Biochemist: The target is a nucleic acid-binding protein from Agaricomycetes, with this sequence: MPPMAFTGIVTKAGVMRKTATVTVSRLVAHPRTGKMLERSKKFLTHDEHNEMRLNDQVVIRNCPPISARKRFKLETVLKSPEREREEHHRRQAEEAAAAVKTQLQAAVA

The starting binder is a nanobody, numbered sequentially along its chain: QLQLVESGGGLVQAGGSMRLSCAASRNIIIYSMGWHRQAPGKQRELVAKIFTSYPEYADSVKGRFTISRDNTKNTVYLQMNSLKVEDTAVYYCAAYQIILGLEYWGQGTQVTVSS

Structure prediction before any mutation:
């Protein structure tokens, strides 16, 4: 059987090399009332290439212990809001640079 | 089970400013947080939302309203500048748990903009 995998949100990154904290949420029934409650657990997750950014939506998979507390590793990044924001800013900077270049070319003519 | 409590509403003159706060009963880092409003006789509408540090705004409030969050205080803010009479509404704080698809709502705070 494949090792267990979870989907979660990166809630801490960039503090320890090759390590991020992923918070996994689930619904559980309250033992007395039966009411469905949200519960969360944090997992130290190995990130070999430092790919994870804060608030990334990720899949993590159980693996042989990398250290006493790291028993999960990054499998895939499903969505990365910070990388999407960085790409947006990069496009804006490219557009601004192109506008300046056009303005300079017109001035030389 | 996540509880949201809005505050900061009241009466303000047109052109004025007001800051709404939304206090959460637990850590909000994993939620997409937002503000909605409902004017009398109208449907509730999204005003602003923020997931991580990236905000999104309704066209009607762009440039005038700013959403922000302080995860250490479990609080979301809506700074409203250059207020107009049409901004009069009950403002609701909302939290969306994107993994589980759960929605949580506050009870709302009244904002009234007088001319």
């Amino acid at each position: 059987m494949p090792p267990m995998a979870f989907t979660g949100i990166v809630t801490k990154a960039g503090v320890m090399r090759k390590t991020a904290t992923v918070t996994v949420s689930r619904l559980v029934a309250h033992p007395r009332t039966g009411k469905m409650l949200e519960r969360s657990k944090k997992f130290l997750t190995h990130d070999e290439h430092n790919e994870m950014r804060l608030n990334d939506q990720v899949v993590i998979r159980n693996c042989p212990p990398i250290s006493a507390r790291k028993r999960f590793k990054l499998e895939t990044v499903l969505k990365s809001p910070e990388r999407e924001r960085e790409e947006h800013h990069r496009r804006q900077a490219e557009e601004a640079a192109a506008a300046v270049k056009t303005q300079l070319q017109a001035a030389v003519a | 089970q996540l509880q949201l409590v809005e505050s900061g509403g009241g009466l303000v003159q047109a052109g004025g400013s007001m800051r709404l706060s939304c206090a959460a009963s637990r850590n909000i880092i994993i939620y997409s947080m937002g503000w909605h409003r409902q004017a009398p006789g109208k449907q509730r509408e999204l005003v602003a939302k923020i997931f991580t540090s990236y905000p999104e705004y309704a066209d009607s409030v762009k440039g005038r309203f700013t959403i922000s969050r302080d995860n250490t205080k479990n609080t979301v803010y809506l700074q409203m500048n250059s207020l107009k009479v049409e901004d009069t509404a009950v403002y609701y704080c909302a939290a969306y748990q994107i993994i589980l698809g759960l929605e949580y709502w506050g009870q709302g705070t009244q904002v009234t903009v007088s001319s």

Structural biologist: The structures and outcomes all come from comparing computed models of the complex, and none is a measurement.

Biochemist: The first mutant changes the binder's leucine 100 to lysine. Would you keep it or drop it?

Structural biologist: Drop it; predicted binding suffers badly. Leu100, in the CDR3 loop, rests against Ser25, Arg26 and Glu38 on the target's strands. With lysine, the binder has no reliable placement. Glu38 might seem a natural partner, but the cost of partly burying a charge may outweigh any attraction.

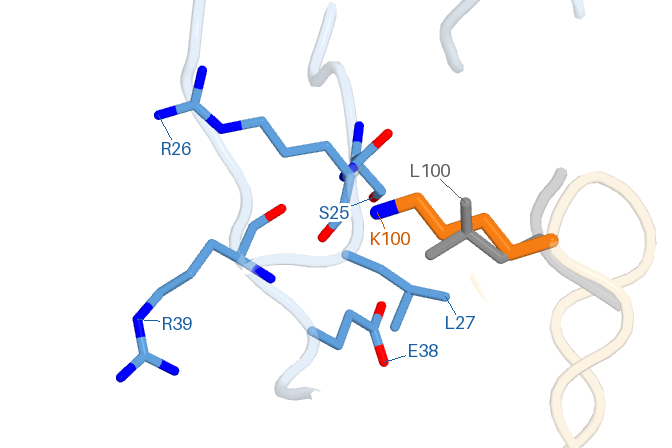
Leucine 100 (gray) to lysine (orange), overlaid on the earlier pose, with target residues including Ser25, Arg26 and Glu38 in blue. Throughout, dashed lines are the polar contacts of just the one model drawn; the description keeps to bonds found in a majority of the models.

Biochemist: Rate tyrosine 54 to aspartate as positive, negative or null for affinity.

Structural biologist: Positive, by a wide predicted margin. In CDR2, Tyr54 lies against Arg85 on a target helix. Aspartate keeps that contact and adds a salt bridge, though the gain could come from either acquiring the charge or shedding the ring. This mutant becomes the current lead.

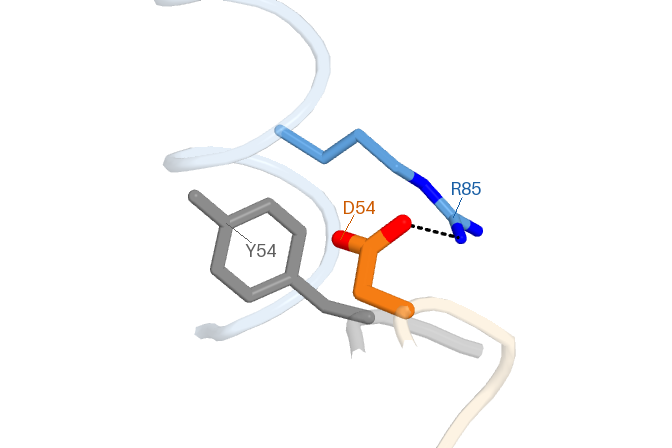
Tyrosine 54 to aspartate, beside the target's Arg85.

Biochemist: Is the current lead predicted to bind more strongly on changing leucine 100 to serine?

Structural biologist: No, it appears to bind far more weakly in the prediction, which settles on no clear arrangement. Serine is small and polar, and probably cannot fill the space leucine occupies against the target's Ser25, Arg26 and Glu38.

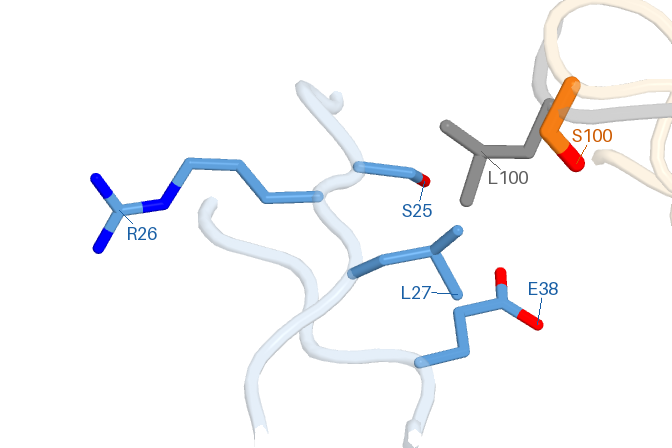
Leucine 100 to serine, overlaid on the earlier pose, with target Ser25, Arg26, Leu27 and Glu38.

Biochemist: Would leucine 100 to phenylalanine tighten or loosen the grip on the target?

Structural biologist: Loosen it greatly, by prediction, leaving the docking uncertain. Phenylalanine is hydrophobic too, so greasiness alone seems insufficient. I infer that leucine's branched shape fits this stretch of the target better than a broad, rigid ring.

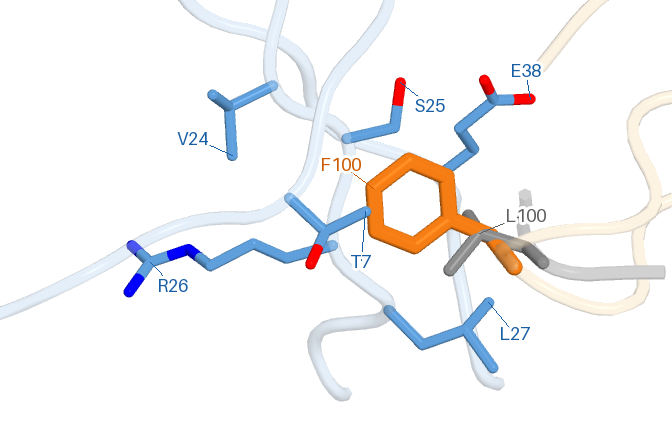
Leucine 100 to phenylalanine, overlaid on the earlier pose, near target Ser25, Arg26, Leu27 and Glu38.

Biochemist: Would you keep or drop the mutant taking tyrosine 31 to serine?

Structural biologist: Drop it; expected binding falls steeply. Tyr31, in CDR1, both presses against the target's Glu38 and hydrogen-bonds to it. The mutant yields no dependable complex. Serine retains a hydroxyl, but presumably lacks the reach and surface that the ring provides.

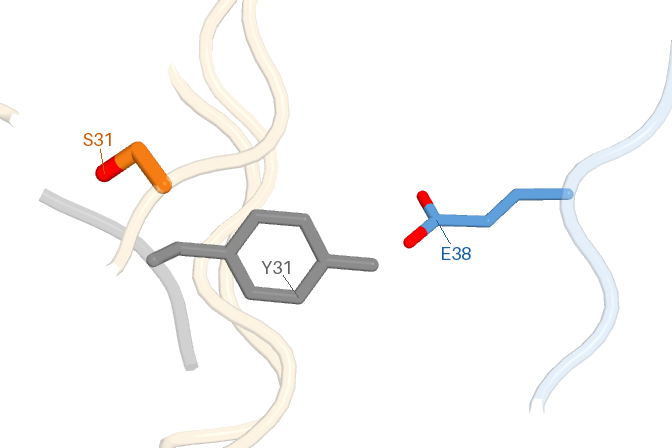
Tyrosine 31 to serine, beside the target's Glu38.

Biochemist: Is isoleucine 99 to alanine positive, negative or null for affinity?

Structural biologist: Strongly negative, as modelled. Ile99 in CDR3 nestles against the target's Ile9 and Gln57, both on strands. With alanine, the binder's position is unresolved. Trimming the side chain to a methyl group likely sacrifices hydrophobic contact with Ile9.

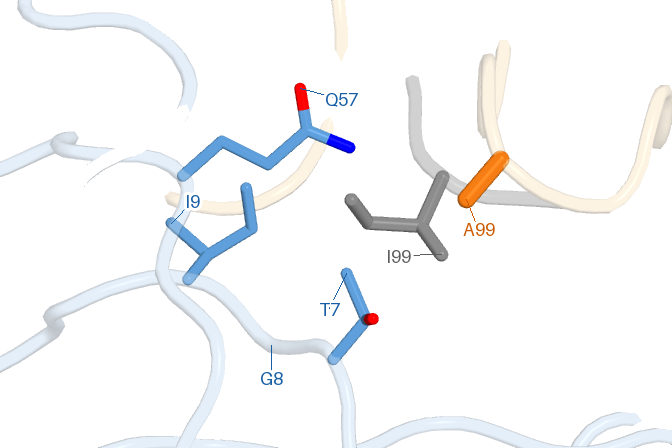
Isoleucine 99 to alanine, with target Thr7, Gly8, Ile9 and Gln57.

Biochemist: Is isoleucine 30 to leucine predicted to strengthen binding?

Structural biologist: No, computed binding is much weaker. Ile30 in CDR1 touches the target's Ile9 and Thr23, whereas the leucine mutant cannot be placed with confidence. The two side chains are the same size but branch at different carbons, which suggests that exact shape matters, either for the contact or for the loop's conformation.

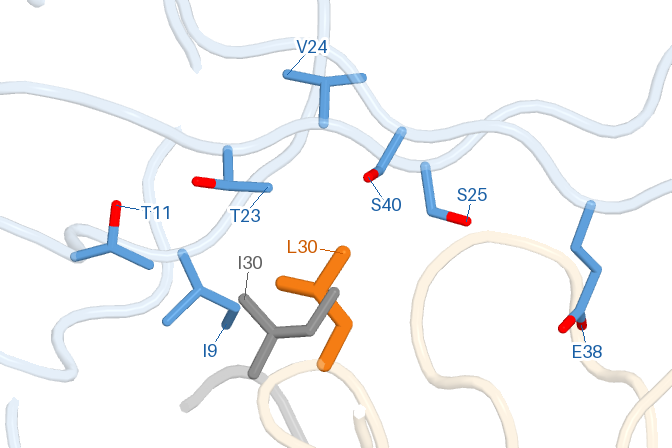
Isoleucine 30 to leucine, among target residues including Ile9, Thr11 and Thr23.

Biochemist: Would leucine 102 to lysine tighten the hold or loosen it?

Structural biologist: Loosen it sharply, the prediction says. In the current lead, this CDR3 leucine leans on the target's Leu27 and Glu38. No convincing complex emerges with lysine. A charged group is plausibly a poor neighbour for Leu27, even with an acid nearby.

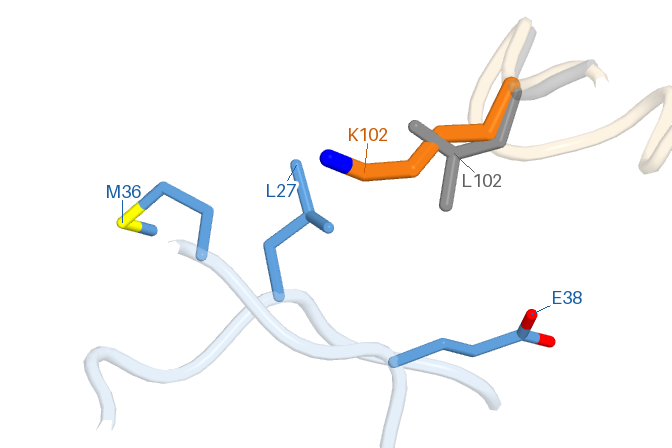
Leucine 102 to lysine, overlaid on the earlier pose, with target Leu27, Met36 and Glu38.

Biochemist: Threonine 52 to phenylalanine: keep or drop?

Structural biologist: Drop it; modelled binding is far poorer. Thr52 in CDR2 sits against the target's Asn55, on a strand, and Pro81, in a helix. The replacement leaves the binding geometry in doubt, perhaps because there is no room for a ring.

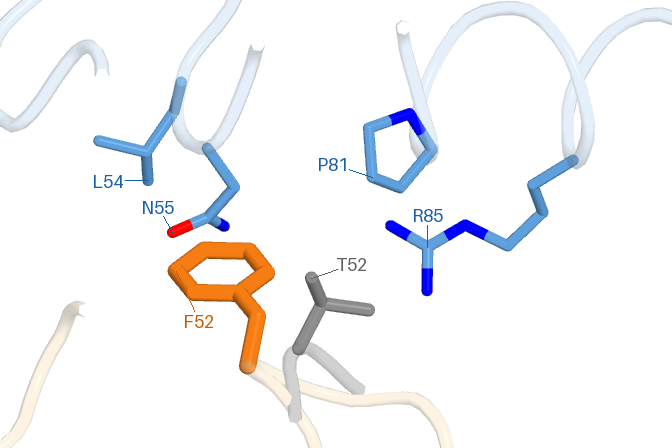
Threonine 52 to phenylalanine, overlaid on the earlier pose, near target Asn55 and Pro81.

Biochemist: How do you rate isoleucine 29 to threonine for affinity: positive, negative or null?

Structural biologist: Null, most likely, going by the prediction. Either side chain at this CDR1 position contacts the target's Thr11. Both branch at the beta carbon, so threonine may preserve enough of the shape despite its polarity. The current lead retains isoleucine.

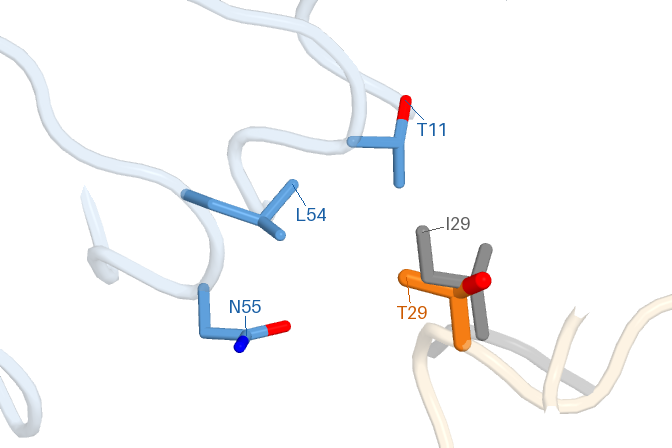
Isoleucine 29 to threonine, with target Thr11, Leu54 and Asn55.

Biochemist: Is the phenylalanine 51 to isoleucine mutant expected to bind more strongly?

Structural biologist: No, it is expected to bind much more weakly. Phe51 in CDR2 lies against the target's Asn55 and Pro81, and with isoleucine there is no trustworthy fit. Aromatic faces often stack well on proline, an interaction that a branched aliphatic chain may fail to reproduce.

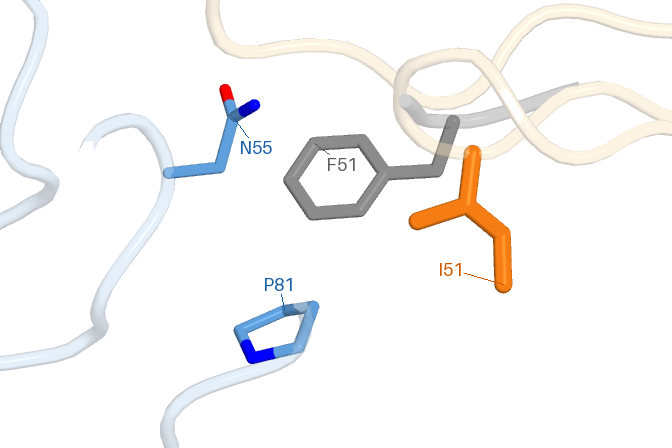
Phenylalanine 51 to isoleucine, overlaid on the earlier pose, with target Asn55 and Pro81.

Biochemist: Would threonine 52 to glutamine tighten or loosen the grip?

Structural biologist: Loosen it a great deal in the model, with no definite docking. Glutamine is polar like threonine but longer, so the difficulty beside the target's Asn55 and Pro81 looks like one of size.

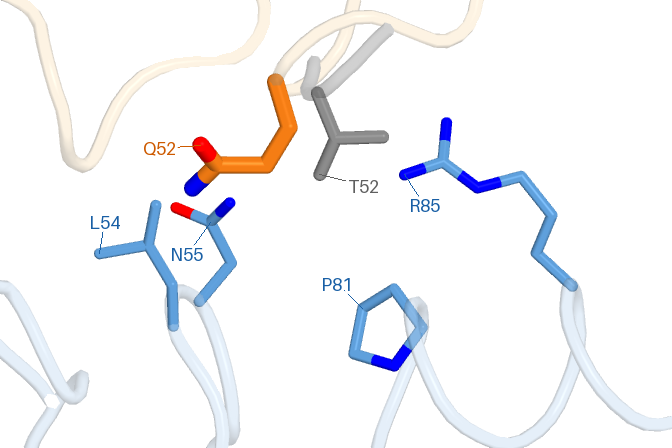
Threonine 52 to glutamine, overlaid on the earlier pose, near target Asn55 and Pro81.

Biochemist: Would you keep aspartate 54 to glutamine or drop it?

Structural biologist: Either way; predicted binding hardly shifts. Glutamine still touches the target's Arg85, but the salt bridge goes, and elsewhere the binder's Ile30 loses contact with the target's Ile9. The charge therefore seems dispensable, and the earlier gain may owe more to exchanging tyrosine for a smaller polar residue. Aspartate stays in the current lead.

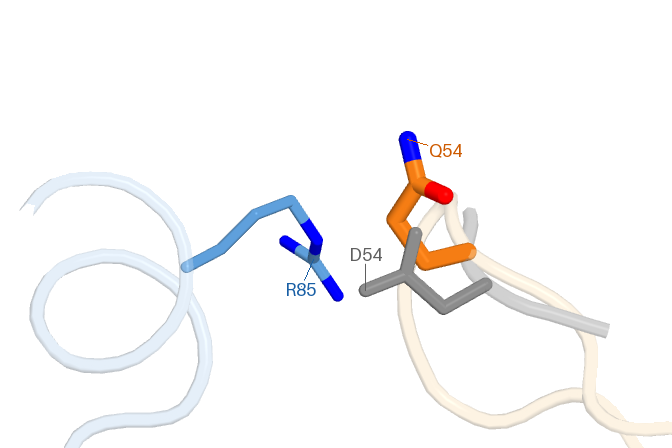
Aspartate 54 to glutamine, beside the target's Arg85.

Biochemist: Rate threonine 52 to serine: positive, negative or null?

Structural biologist: Positive for predicted affinity. Threonine contacts the target's Asn55 and Pro81; serine gives up Pro81, stays against Asn55 and gains a hydrogen bond to it. Losing the methyl group may let the hydroxyl turn toward its partner. This mutant, which also carries Asp54, becomes the current lead.

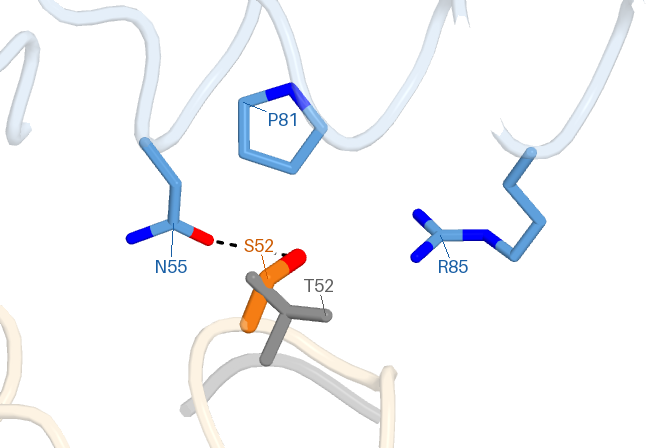
Threonine 52 to serine, with target Asn55, Pro81 and Arg85.

Biochemist: Is serine 52 to arginine predicted to give stronger binding?

Structural biologist: No, the modelled binding is far weaker, and the binder finds no settled position. Arginine is probably too long for the spot where serine bonds to the target's Asn55, and it could bring positive charge close to the target's Arg85.

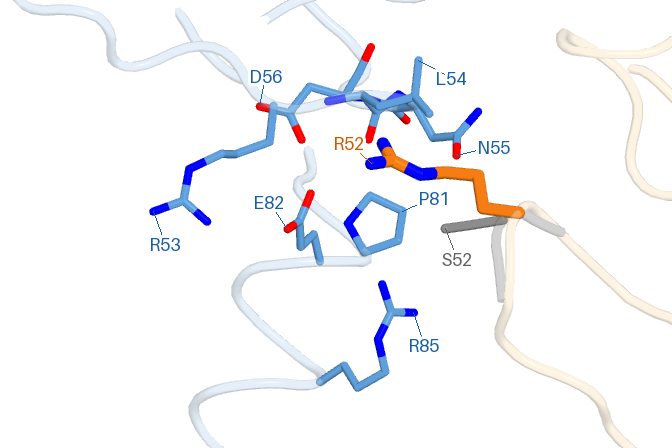
Serine 52 to arginine, overlaid on the earlier pose, near target Asn55, Pro81 and Arg85.

Biochemist: Would aspartate 54 to phenylalanine make the grip tighter or looser?

Structural biologist: Much looser, as computed. The salt bridge to the target's Arg85 disappears, and phenylalanine makes no consistent contact in its place. Tyrosine also fares poorly while glutamine is tolerated, so this position seems to prefer polar side chains without a ring.

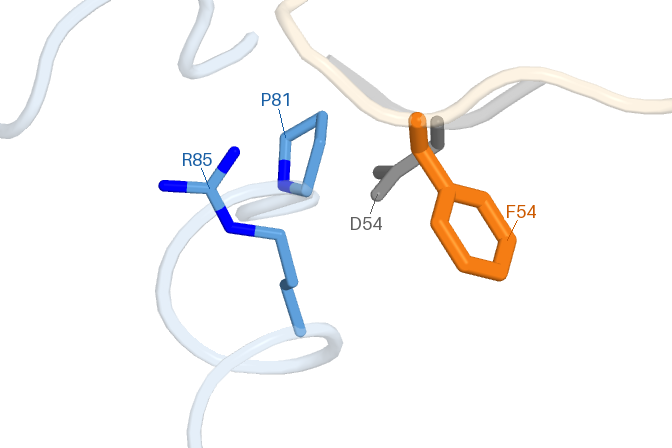
Aspartate 54 to phenylalanine, with target Pro81 and Arg85.

Biochemist: And serine 52 to aspartate, keep it or drop it?

Structural biologist: Drop it; expected binding suffers heavily. Serine's hydrogen bond to the target's Asn55 gives way to a complex too uncertain to interpret. Even aspartate may be too large here, or its charge too costly to shield from water.

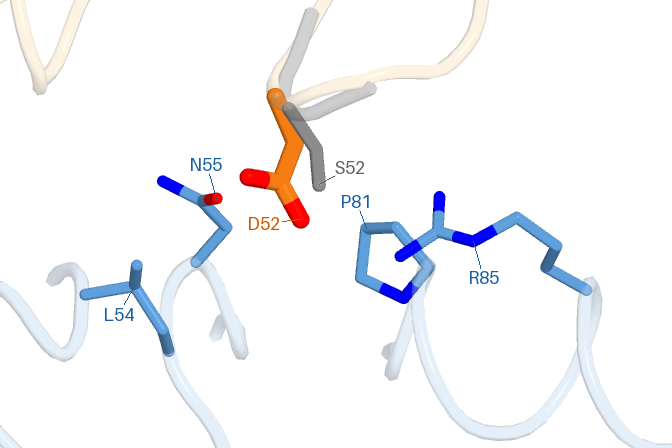
Serine 52 to aspartate, overlaid on the earlier pose, near target Asn55, Pro81 and Arg85.

Biochemist: Would you call isoleucine 30 to glutamine positive, negative or null for affinity?

Structural biologist: Very negative, by prediction, with no secure placement of the binder. A flexible amide is presumably a poor substitute for isoleucine against the target's Ile9 and Thr23. Together with the leucine result, this points to a preference for a hydrophobic, beta-branched residue.

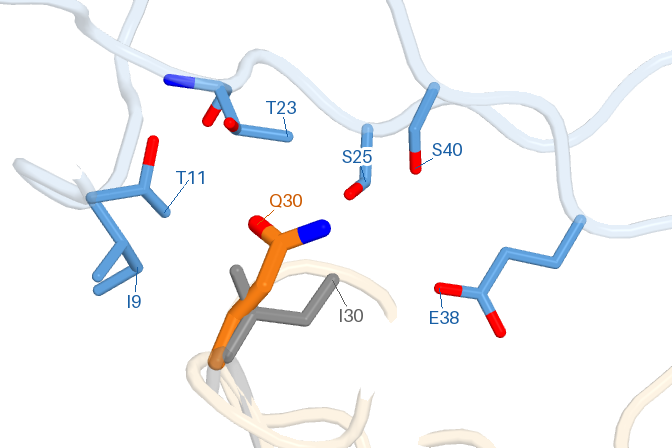
Isoleucine 30 to glutamine, overlaid on the earlier pose, near target Ile9, Thr11 and Thr23.

Biochemist: Which design comes out best overall?

Structural biologist: The one combining tyrosine 54 to aspartate with threonine 52 to serine. It is predicted to bind far better than the start, and its interface is modelled with confidence. Its sequence is: QLQLVESGGGLVQAGGSMRLSCAASRNIIIYSMGWHRQAPGKQRELVAKIFSSDPEYADSVKGRFTISRDNTKNTVYLQMNSLKVEDTAVYYCAAYQIILGLEYWGQGTQVTVSS

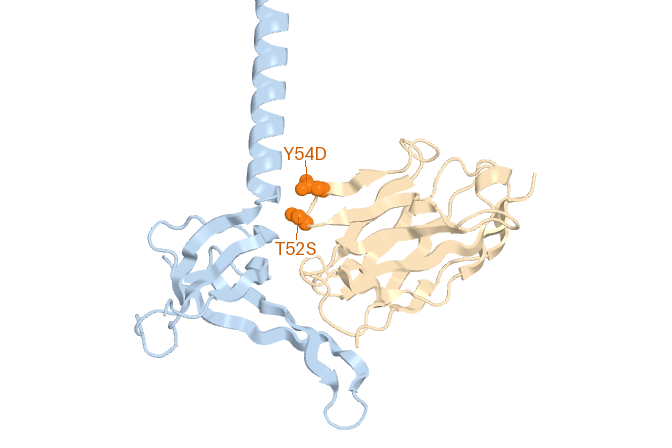
The whole final complex, with the target pale blue, the binder pale orange and its changed side chains, Ser52 and Asp54, as orange spheres.

Biochemist: So what does this target want from a binder?

Structural biologist: The predictions favor closely fitting hydrophobic side chains along the target's strands. The binder's Ile30 and Ile99 share the target's Ile9, its Leu100 covers target Ser25, Arg26, Leu27 and Glu38, and its Leu102 also meets Leu27. They favor tyrosine at binder position 31, reaching the target's Glu38. The binder's Gln97 and Tyr104 hydrogen-bond to that same glutamate, though no mutant tests them.

In CDR2, the preference is for an aromatic Phe51 against the target's Pro81, a small Ser52 bonding to the target's Asn55, and a polar residue such as aspartate or glutamine at 54, facing the target's Arg85. Binder position 29 accepts either isoleucine or threonine.

The models argue against lysine at 100 or 102, shrinking 31, 99 or 100, anything larger than threonine at 52, and an aromatic ring at 54. Even exchanging one hydrophobic residue for another is costly at 30, 51 and 100, where shape appears to matter as well as chemistry.